# Fitting a helical minibinder to MoaD

The chemical problem at this site was how to cover a mixed surface, where aromatic and aliphatic side chains lie among lysines, carboxylates and exposed loop backbone. Burying nonpolar groups can favor association, but burying polar ones without a partner costs them their water.

The target was the molybdopterin synthase subunit MoaD from Ekhidna, and the binder was an 85-residue miniprotein. All structures and outcomes here were computed, not measured. Each mutant was built on and compared with the reference, the best design up to that point.

Target sequence: MIVVKAFGHVKEVLGSELEVNRELIDVKSLRDYLGNEYPTIVWSTVAIAVNKKYVQDPDPISPGDEIALIPPVSGG

Starting binder: SARDVWRSLSPELRREFRSIRRAVRRQGPTASVAARISPSLIQIAVILLFALLDEGEDGDDEEDAEIRFLAQTVMTVLPAERAAQ

This is the structural model for those sequences.
Amino acid sequence: MIVVKAFGHVKEVLGSELEVNRELIDVKSLRDYLGNEYPTIVWSTVAIAVNKKYVQDPDPISPGDEIALIPPVSGG
Amino acid sequence: SARDVWRSLSPELRREFRSIRRAVRRQGPTASVAARISPSLIQIAVILLFALLDEGEDGDDEEDAEIRFLAQTVMTVLPAERAAQ
């Protein structure tokens, strides 16, 4: 289980805190999962950080990781 | 706190965050803007954003909002540039 937190319009869609009860092994699998569940968000534009580190799609994730979803700022 | 971290940065680092935001506003998240973002700047942006998440939303502090805006901009230039099709 991983806990996903978000900013901006992603937070409005997902809520303040989302628990993901899937065995997701890496950032890519998380991005794919979110794309399937929340298709109105363009996930390729959303940066993902894990445990206070900027990560890339091949990087692993583990149960208990804290994940932040960081969309671009609109209007800015 | 996010404000404590932000206030601890050198004036040059704070200026760099604002310069990136200005460039994105002017040109969009282009490859030339992305090239200006060092790994150190990205890591600071991540630290700021996680500090904001840890604080929760204790009200609408204008400084916290600016920090979030600047850090989000830095974090998302590369993904946005790659996603442009």
């Amino acid at each position: 289980m991983i806990v996903v937190k978000a900013f901006g319009h992603v937070k409005e869609v997902l809520g303040s805190e989302l628990e993901v009860n899937r065995e997701l092994i890496d950032v890519k699998s998380l991005r794919d999962y979110l794309g399937n569940e929340y298709p109105t968000i363009v996930w390729s534009t959303v940066a993902i950080a894990v445990n206070k580190k900027y990560v890339q799609d091949p990087d692993p994730i583990s149960p208990g990781d804290e994940i932040a979803l960081i969309p671009p700022v609109s209007g800015g | 706190s996010a404000r404590d971290v932000w206030r601890s940065l050198s004036p040059e680092l704070r200026r760099e965050f604002r310069s990136i935001r200005r460039a994105v506003r002017r040109q969009g998240p282009t490859a030339s803007v992305a090239a200006r973002i060092s790994p150190s700047l990205i890591q600071i942006a991540v630290i700021l954003l996680f500090a904001l998440l840890d604080e929760g939303e204790d009200g609408d502090d204008e400084e916290d909002a600016e920090i979030r805006f600047l850090a989000q901009t830095v974090m998302t230039v590369l993904p946005a540039e790659r996603a442009a099709q």

## 1. Phe50Leu and Phe69Tyr

With Phe50Leu and Phe69Tyr, the mutant underperformed the starting design in silico. Phe50, on binder helix 4, had rested against target Ala49, Lys52, Glu66 and Ala68, whereas leucine reached only Lys52. On helix 5, Tyr69 kept target Val73 but lost Gly76. New contacts elsewhere apparently failed to compensate, and the start remained the reference.

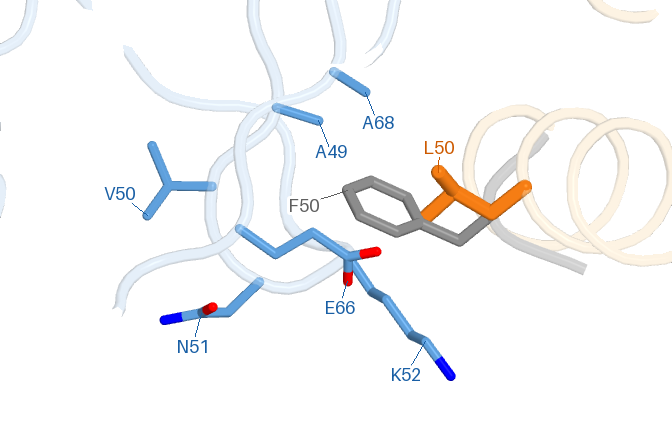
Phe50Leu near target Ala49, Lys52, Glu66 and Ala68, with the old side chain gray, the new one orange and target residues blue. Throughout, dashed lines are the polar contacts of just the one model drawn; some don't hold up in repeat predictions, and the text doesn't count them.

## 2. Phe50His and Phe69Tyr

Pairing Phe50His with Phe69Tyr had a negative predicted effect. Histidine, like leucine, retained only target Lys52, suggesting that a smaller, more polar ring could not cover phenylalanine's patch. Both rejected mutants also carried Tyr69, so position 50 could not be blamed alone.

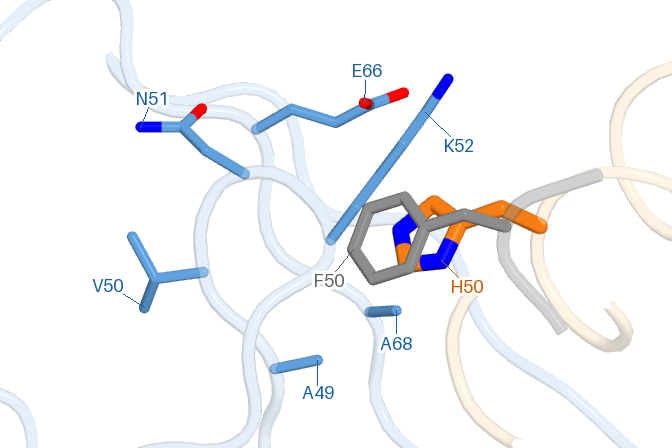
Phe50His beside target Ala49, Lys52, Glu66 and Ala68.

## 3. Gln72Asn and Met75Gln

The Gln72Asn, Met75Gln mutant underperformed by a wide margin in silico and could not be placed reliably on the target. Binder Gln72 had hydrogen-bonded to the backbone of target Pro71, while Met75 had lain against target Ala47, Tyr54 and Ile70. Shortening the first amide and introducing another over a nonpolar patch were both plausible liabilities.

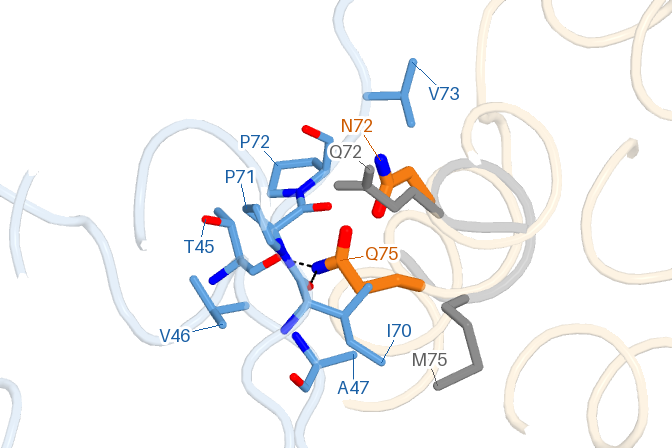
Gln72Asn and Met75Gln with target Ala47, Ile70, Pro71 and Val73.

## 4. Ile42Thr and Met75Val

Ile42Thr together with Met75Val outperformed the reference in silico, and both were carried forward. Thr42 still met target Tyr54, and Val75 preserved methionine's contacts with target Ala47, Tyr54 and Ile70. Valine has less flexibility to lose on binding, which may have helped, but the unchanged contacts did not explain the gain.

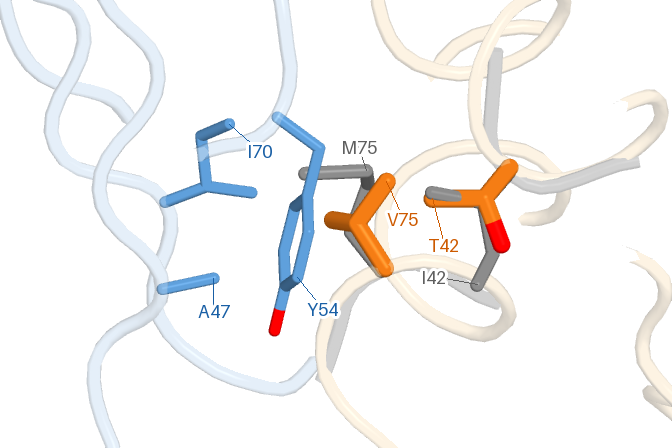
Ile42Thr and Met75Val near target Ala47, Tyr54 and Ile70.

## 5. Thr42Ile, Ile47Leu and Thr76Ser

Combining Thr42Ile, Ile47Leu and Thr76Ser was neutral in silico, so the reference stood. Restored Ile42 still touched target Tyr54, and Leu47 reached target Lys52 where isoleucine had lacked a consistent partner. Ser76, without threonine's methyl group, kept target Pro72 but lost Ile70 and Pro71. Gains and losses may have cancelled.

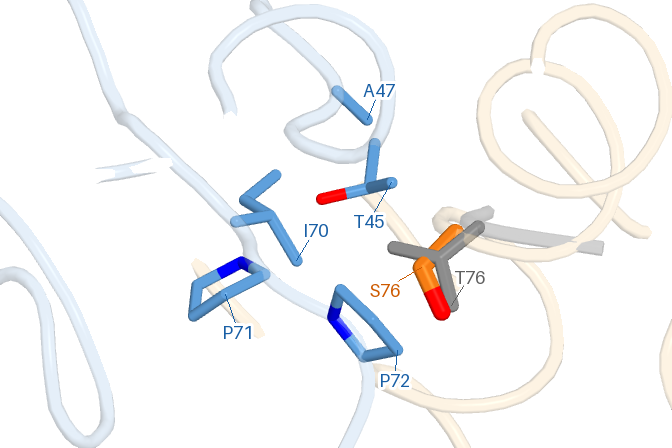
Thr76Ser alongside target Ile70, Pro71 and Pro72.

## 6. Val5Glu, Phe69Gly and Pro79Val

The predicted effect of Val5Glu, Phe69Gly and Pro79Val was positive, and this mutant became the reference. Position 5 stayed off the interface, Gly69 only grazed target Val73, and Val79 inherited proline's contacts with target Thr45 and Ala47. Replacing proline restored a backbone NH, possibly steadying helix 5.

Elsewhere, binder Leu52 reached target Phe7, Leu53 reached target Ala68, and Thr76 hydrogen-bonded to the target Val73 backbone, although some other contacts lapsed. No single mutation could be credited.

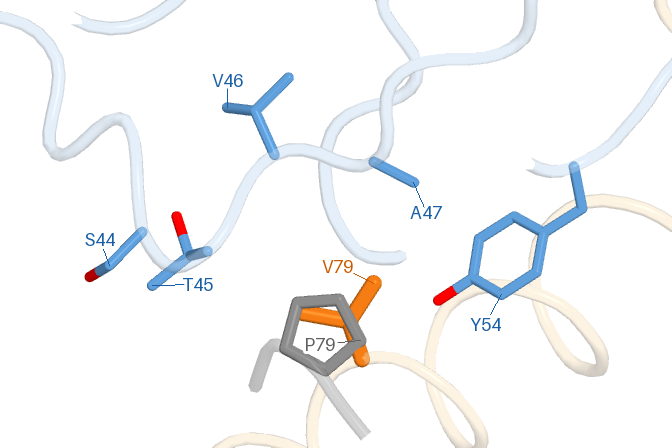
Pro79Val near target Thr45 and Ala47.

## 7. Arg68Tyr

On its own, Arg68Tyr outperformed the reference in silico and was retained. Both side chains lay against target Phe7, but tyrosine offered an uncharged aromatic face, probably a better match for that ring. Binder Gln72 also regained target Ile70 and added both contact with Pro72 and a hydrogen bond to its backbone, so some benefit may have been indirect.

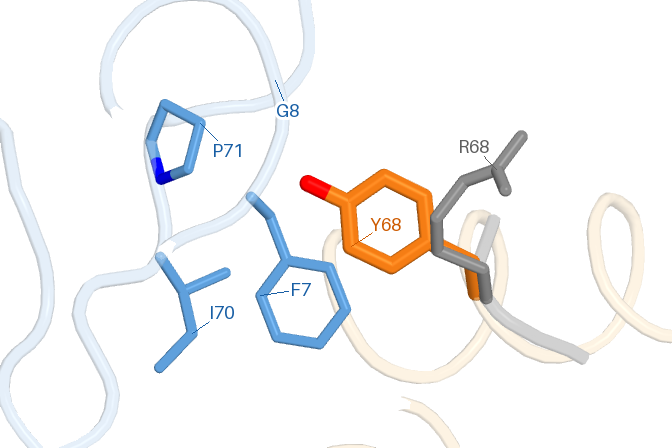
Arg68Tyr beside target Phe7, Gly8, Ile70 and Pro71.

## 8. Val46Gln, Thr76Met and Val79Ala

For Val46Gln, Thr76Met and Val79Ala, the predicted effect was strongly negative, and no trustworthy binding arrangement emerged. Binder Val46 had nestled against target Lys52, Lys53 and Tyr54, Thr76 against the target's proline-containing loop, and Val79 against target Thr45 and Ala47. Added polarity, added length or lost bulk, respectively, could each have spoiled the fit.

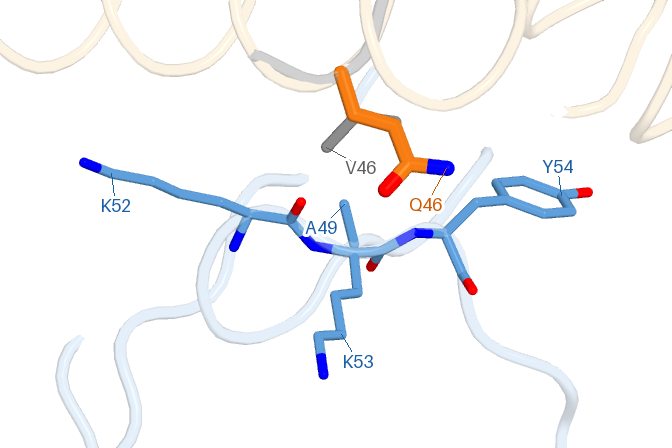
Val46Gln, superimposed on the reference pose, with target Ala49, Lys52, Lys53 and Tyr54.

## 9. Glu57Ser

Glu57Ser left predicted performance essentially unchanged and was not adopted. The glutamate, in a binder loop, had formed a salt bridge with target Lys11, which serine only brushed. The ion pair apparently contributed little, as is common where water competes for both charges.

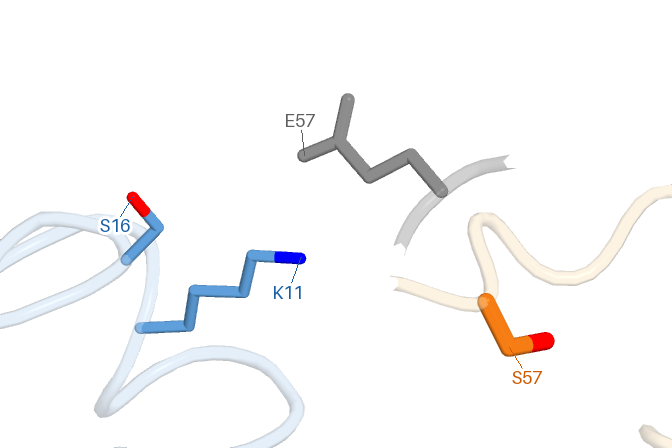
Glu57Ser near target Lys11 and Ser16.

## 10. Leu53Val and Leu78Gln

The mutant carrying Leu53Val and Leu78Gln underperformed in silico. Val53 still met target Lys5 and Phe7 but no longer reached Ala68. Gln78 stayed against target Tyr54, presenting a more polar surface to the ring. A new salt bridge from binder Asp54 to target Lys5 did not rescue the design.

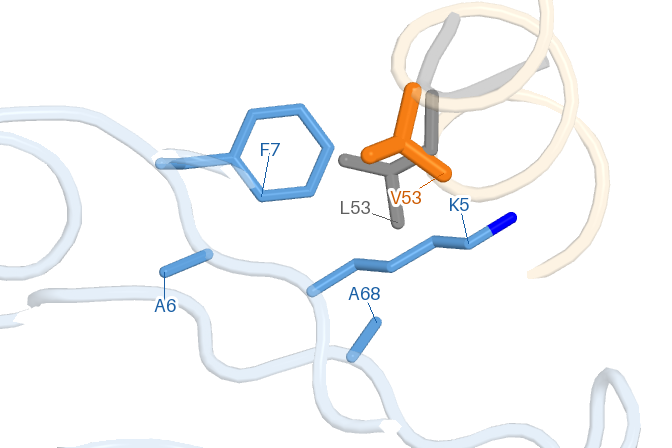
Leu53Val with target Lys5, Phe7 and Ala68.

## 11. Leu49Tyr, Leu52Val and Gln72Pro

Together, Leu49Tyr, Leu52Val and Gln72Pro had a large negative predicted effect. Tyr49 traded target Phe7 for Ala68 and a hydrogen bond to the Leu69 backbone, while Val52 kept target Phe7. Pro72 in the binder touched only target Ile70, forfeiting glutamine's hydrogen bonds to the loop backbone. Proline may also have distorted helix 5.

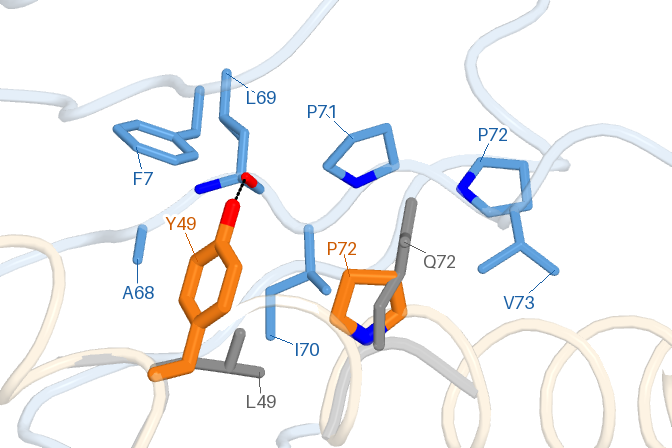
Leu49Tyr and Gln72Pro among target Phe7, Ala68, Leu69, Ile70 and Pro71.

## 12. Leu53Ile, Asp54Met and Leu78Ser

Leu53Ile, Asp54Met and Leu78Ser produced a mutant that underperformed badly in silico. Ile53 exchanged target Ala68 for Ala6. Met54 removed a potential repulsion with target Glu66 but made only glancing contact there, and Ser78 offered target Tyr54 less nonpolar surface. Poorer hydrophobic fit probably outweighed any electrostatic relief.

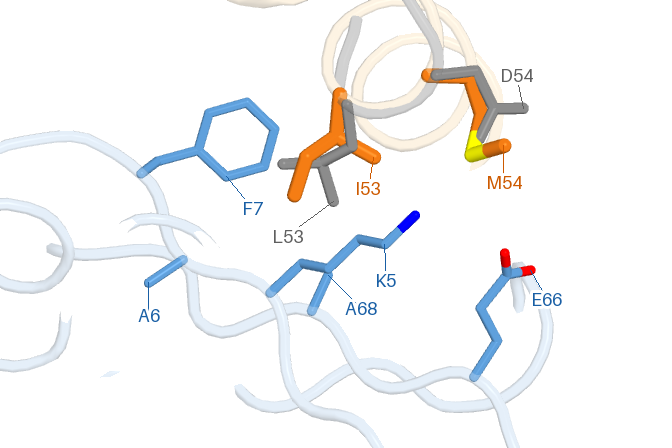
Leu53Ile and Asp54Met near target Lys5, Ala6, Phe7, Glu66 and Ala68.

## 13. Gln72Met and Val79Thr

The predicted effect of Gln72Met with Val79Thr was sharply negative. Methionine lay along target Ile70, Pro71 and Val73 but lacked the amide that had bonded to the loop backbone. Thr79 kept valine's contacts and added a hydrogen bond to target Tyr54. Binder Leu52, Leu53 and Val75 each lost a nonpolar contact, suggesting that the disturbance had spread.

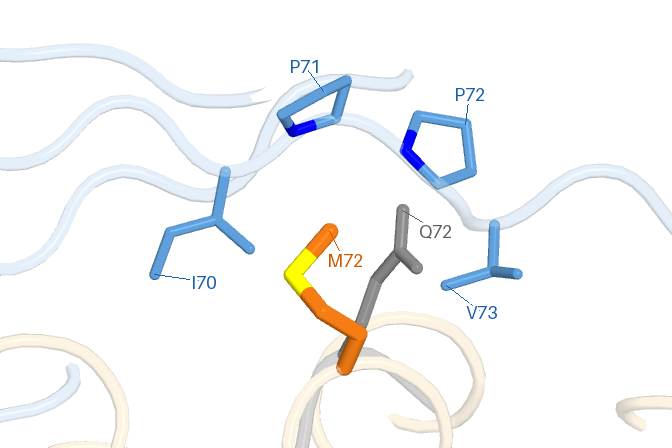
Gln72Met beside target Ile70, Pro71, Pro72 and Val73.

## 14. Leu49Val and Arg82Asn

With Leu49Val and Arg82Asn, the design underperformed the reference in silico. Val49 retained target Phe7 and Ile70, though with less bulk. Asn82 hydrogen-bonded to target Tyr54 and Gln56 and avoided arginine's proximity to the positively charged target Arg31, but gave up the salt bridge with target Asp57. Either the lost bulk or the lost ion pair could have mattered.

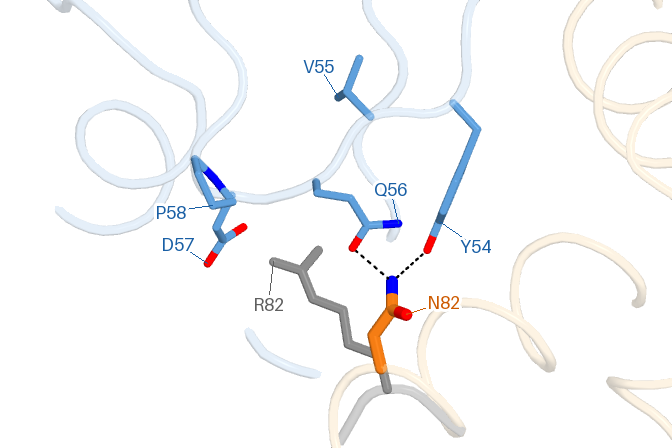
Arg82Asn with target Tyr54, Gln56 and Asp57.

## 15. Leu49Gln and Thr76Asp

The Leu49Gln, Thr76Asp mutant severely underperformed in silico, with its placement on the target left uncertain. An amide replaced the leucine between target Phe7 and Ile70, and a carboxylate replaced the threonine beside target Pro72 and Val73. Both groups would probably be costly to desolvate in those surroundings.

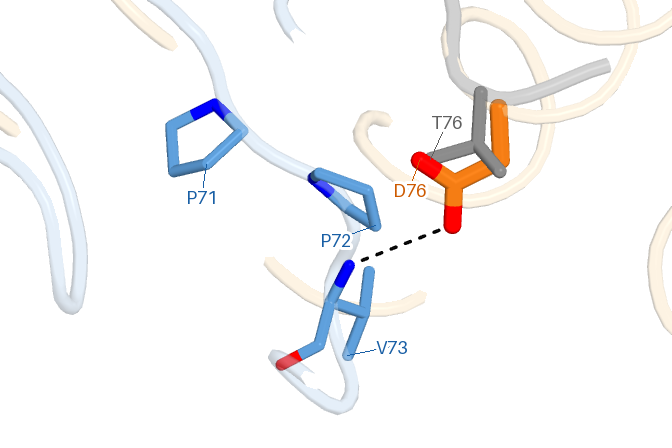
Thr76Asp near target Pro71, Pro72 and Val73.

## 16. Thr42Pro, Phe50His and Asp54Glu

Introducing Thr42Pro, Phe50His and Asp54Glu had a strongly negative predicted effect. Pro42 nearly lost touch with target Tyr54. His50 again kept only target Lys52, abandoning Ala49, Val50, Asn51, Glu66 and Ala68. Glu54 formed a salt bridge with target Lys52, apparently too little to offset those losses.

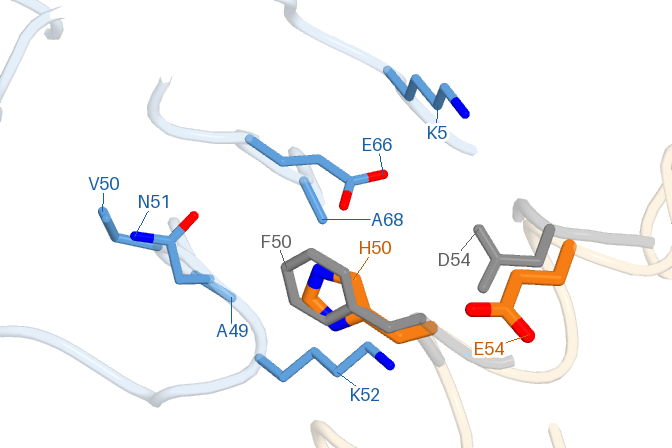
Phe50His and Asp54Glu with target Ala49, Lys52, Glu66 and Ala68.

## 17. Phe50Ala and Gln72Asn

Phe50Ala combined with Gln72Asn underperformed the reference greatly in silico. Ala50 left phenylalanine's patch and lay loosely near target Phe7 and Ile70, suggesting that the binder had shifted. Asn72 bonded to the backbone of target Val73 instead of Pro71 and Pro72, and binder Val75 lost target Ala47 and Ile70. Both helices seemed to have lost their footing.

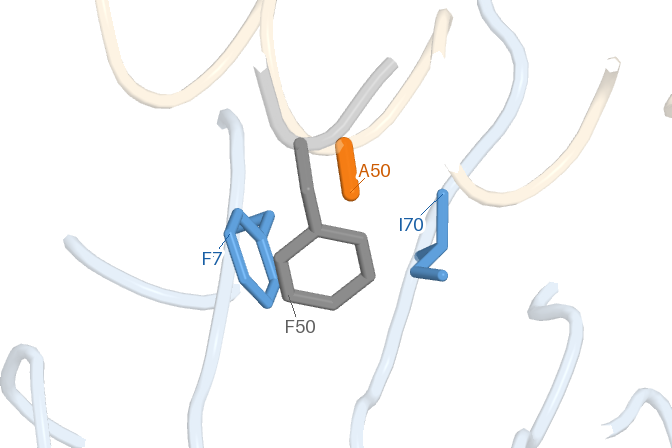
Phe50Ala near target Phe7 and Ile70, with the old binder superimposed on the new pose.

## 18. Leu53Phe

The single mutation Leu53Phe had a negative predicted effect and was discarded. The ring kept target Lys5 and Phe7 but reached Glu17 instead of Ala68, while binder Leu52 lost target Phe7. Valine and isoleucine had also missed Ala68, suggesting that leucine's shape mattered more than size alone.

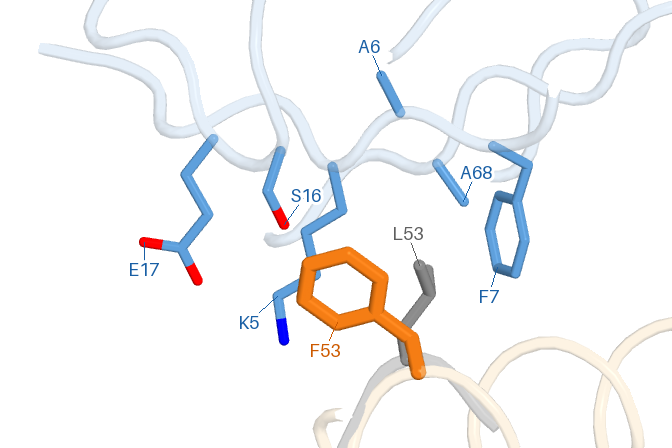
Leu53Phe with target Lys5, Phe7, Glu17 and Ala68.

## The resulting design

The best design was mutant 7, which carried Val5Glu, Ile42Thr, Arg68Tyr, Phe69Gly, Met75Val and Pro79Val. It far outperformed the start in silico, and its interface was predicted with confidence.

Final binder: SARDEWRSLSPELRREFRSIRRAVRRQGPTASVAARISPSLTQIAVILLFALLDEGEDGDDEEDAEIYGLAQTVVTVLVAERAAQ

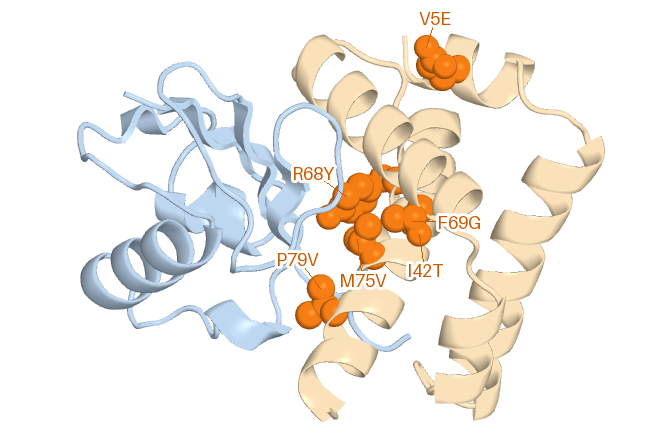
The whole final complex, with the target pale blue, the binder pale orange and side chains that differ from the start as orange spheres.

## What the predictions favored

The predictions favored two helices forming a closely fitted, largely nonpolar surface. On binder helix 4, this meant phenylalanine at 50 over the target patch around Ala49 and Ala68, leucines at 49, 52 and 53 around target Phe7, and valine at 46 beside target Lys52 and Tyr54. On helix 5, it meant tyrosine at 68 against target Phe7, compact valines at 75 and 79 by target Ala47, and leucine at 78 on target Tyr54. Only the preferences at 53 and 68 rested on isolated mutations, and the others were inferred from combinations.

The clearest polar preference was glutamine at 72, whose length and amide suited the backbone of target Pro71 and Pro72. A small hydroxyl-bearing residue fitted at 76. Arginine at 82 may have helped through target Asp57, whereas the salt bridge from binder Glu57 appeared dispensable.

The predictions argued against shrinking Phe50, reshaping Leu53, replacing Gln72, or putting amides and charges on the nonpolar patches. Extra salt bridges and hydrogen bonds did not rescue mutants that had lost their central fit.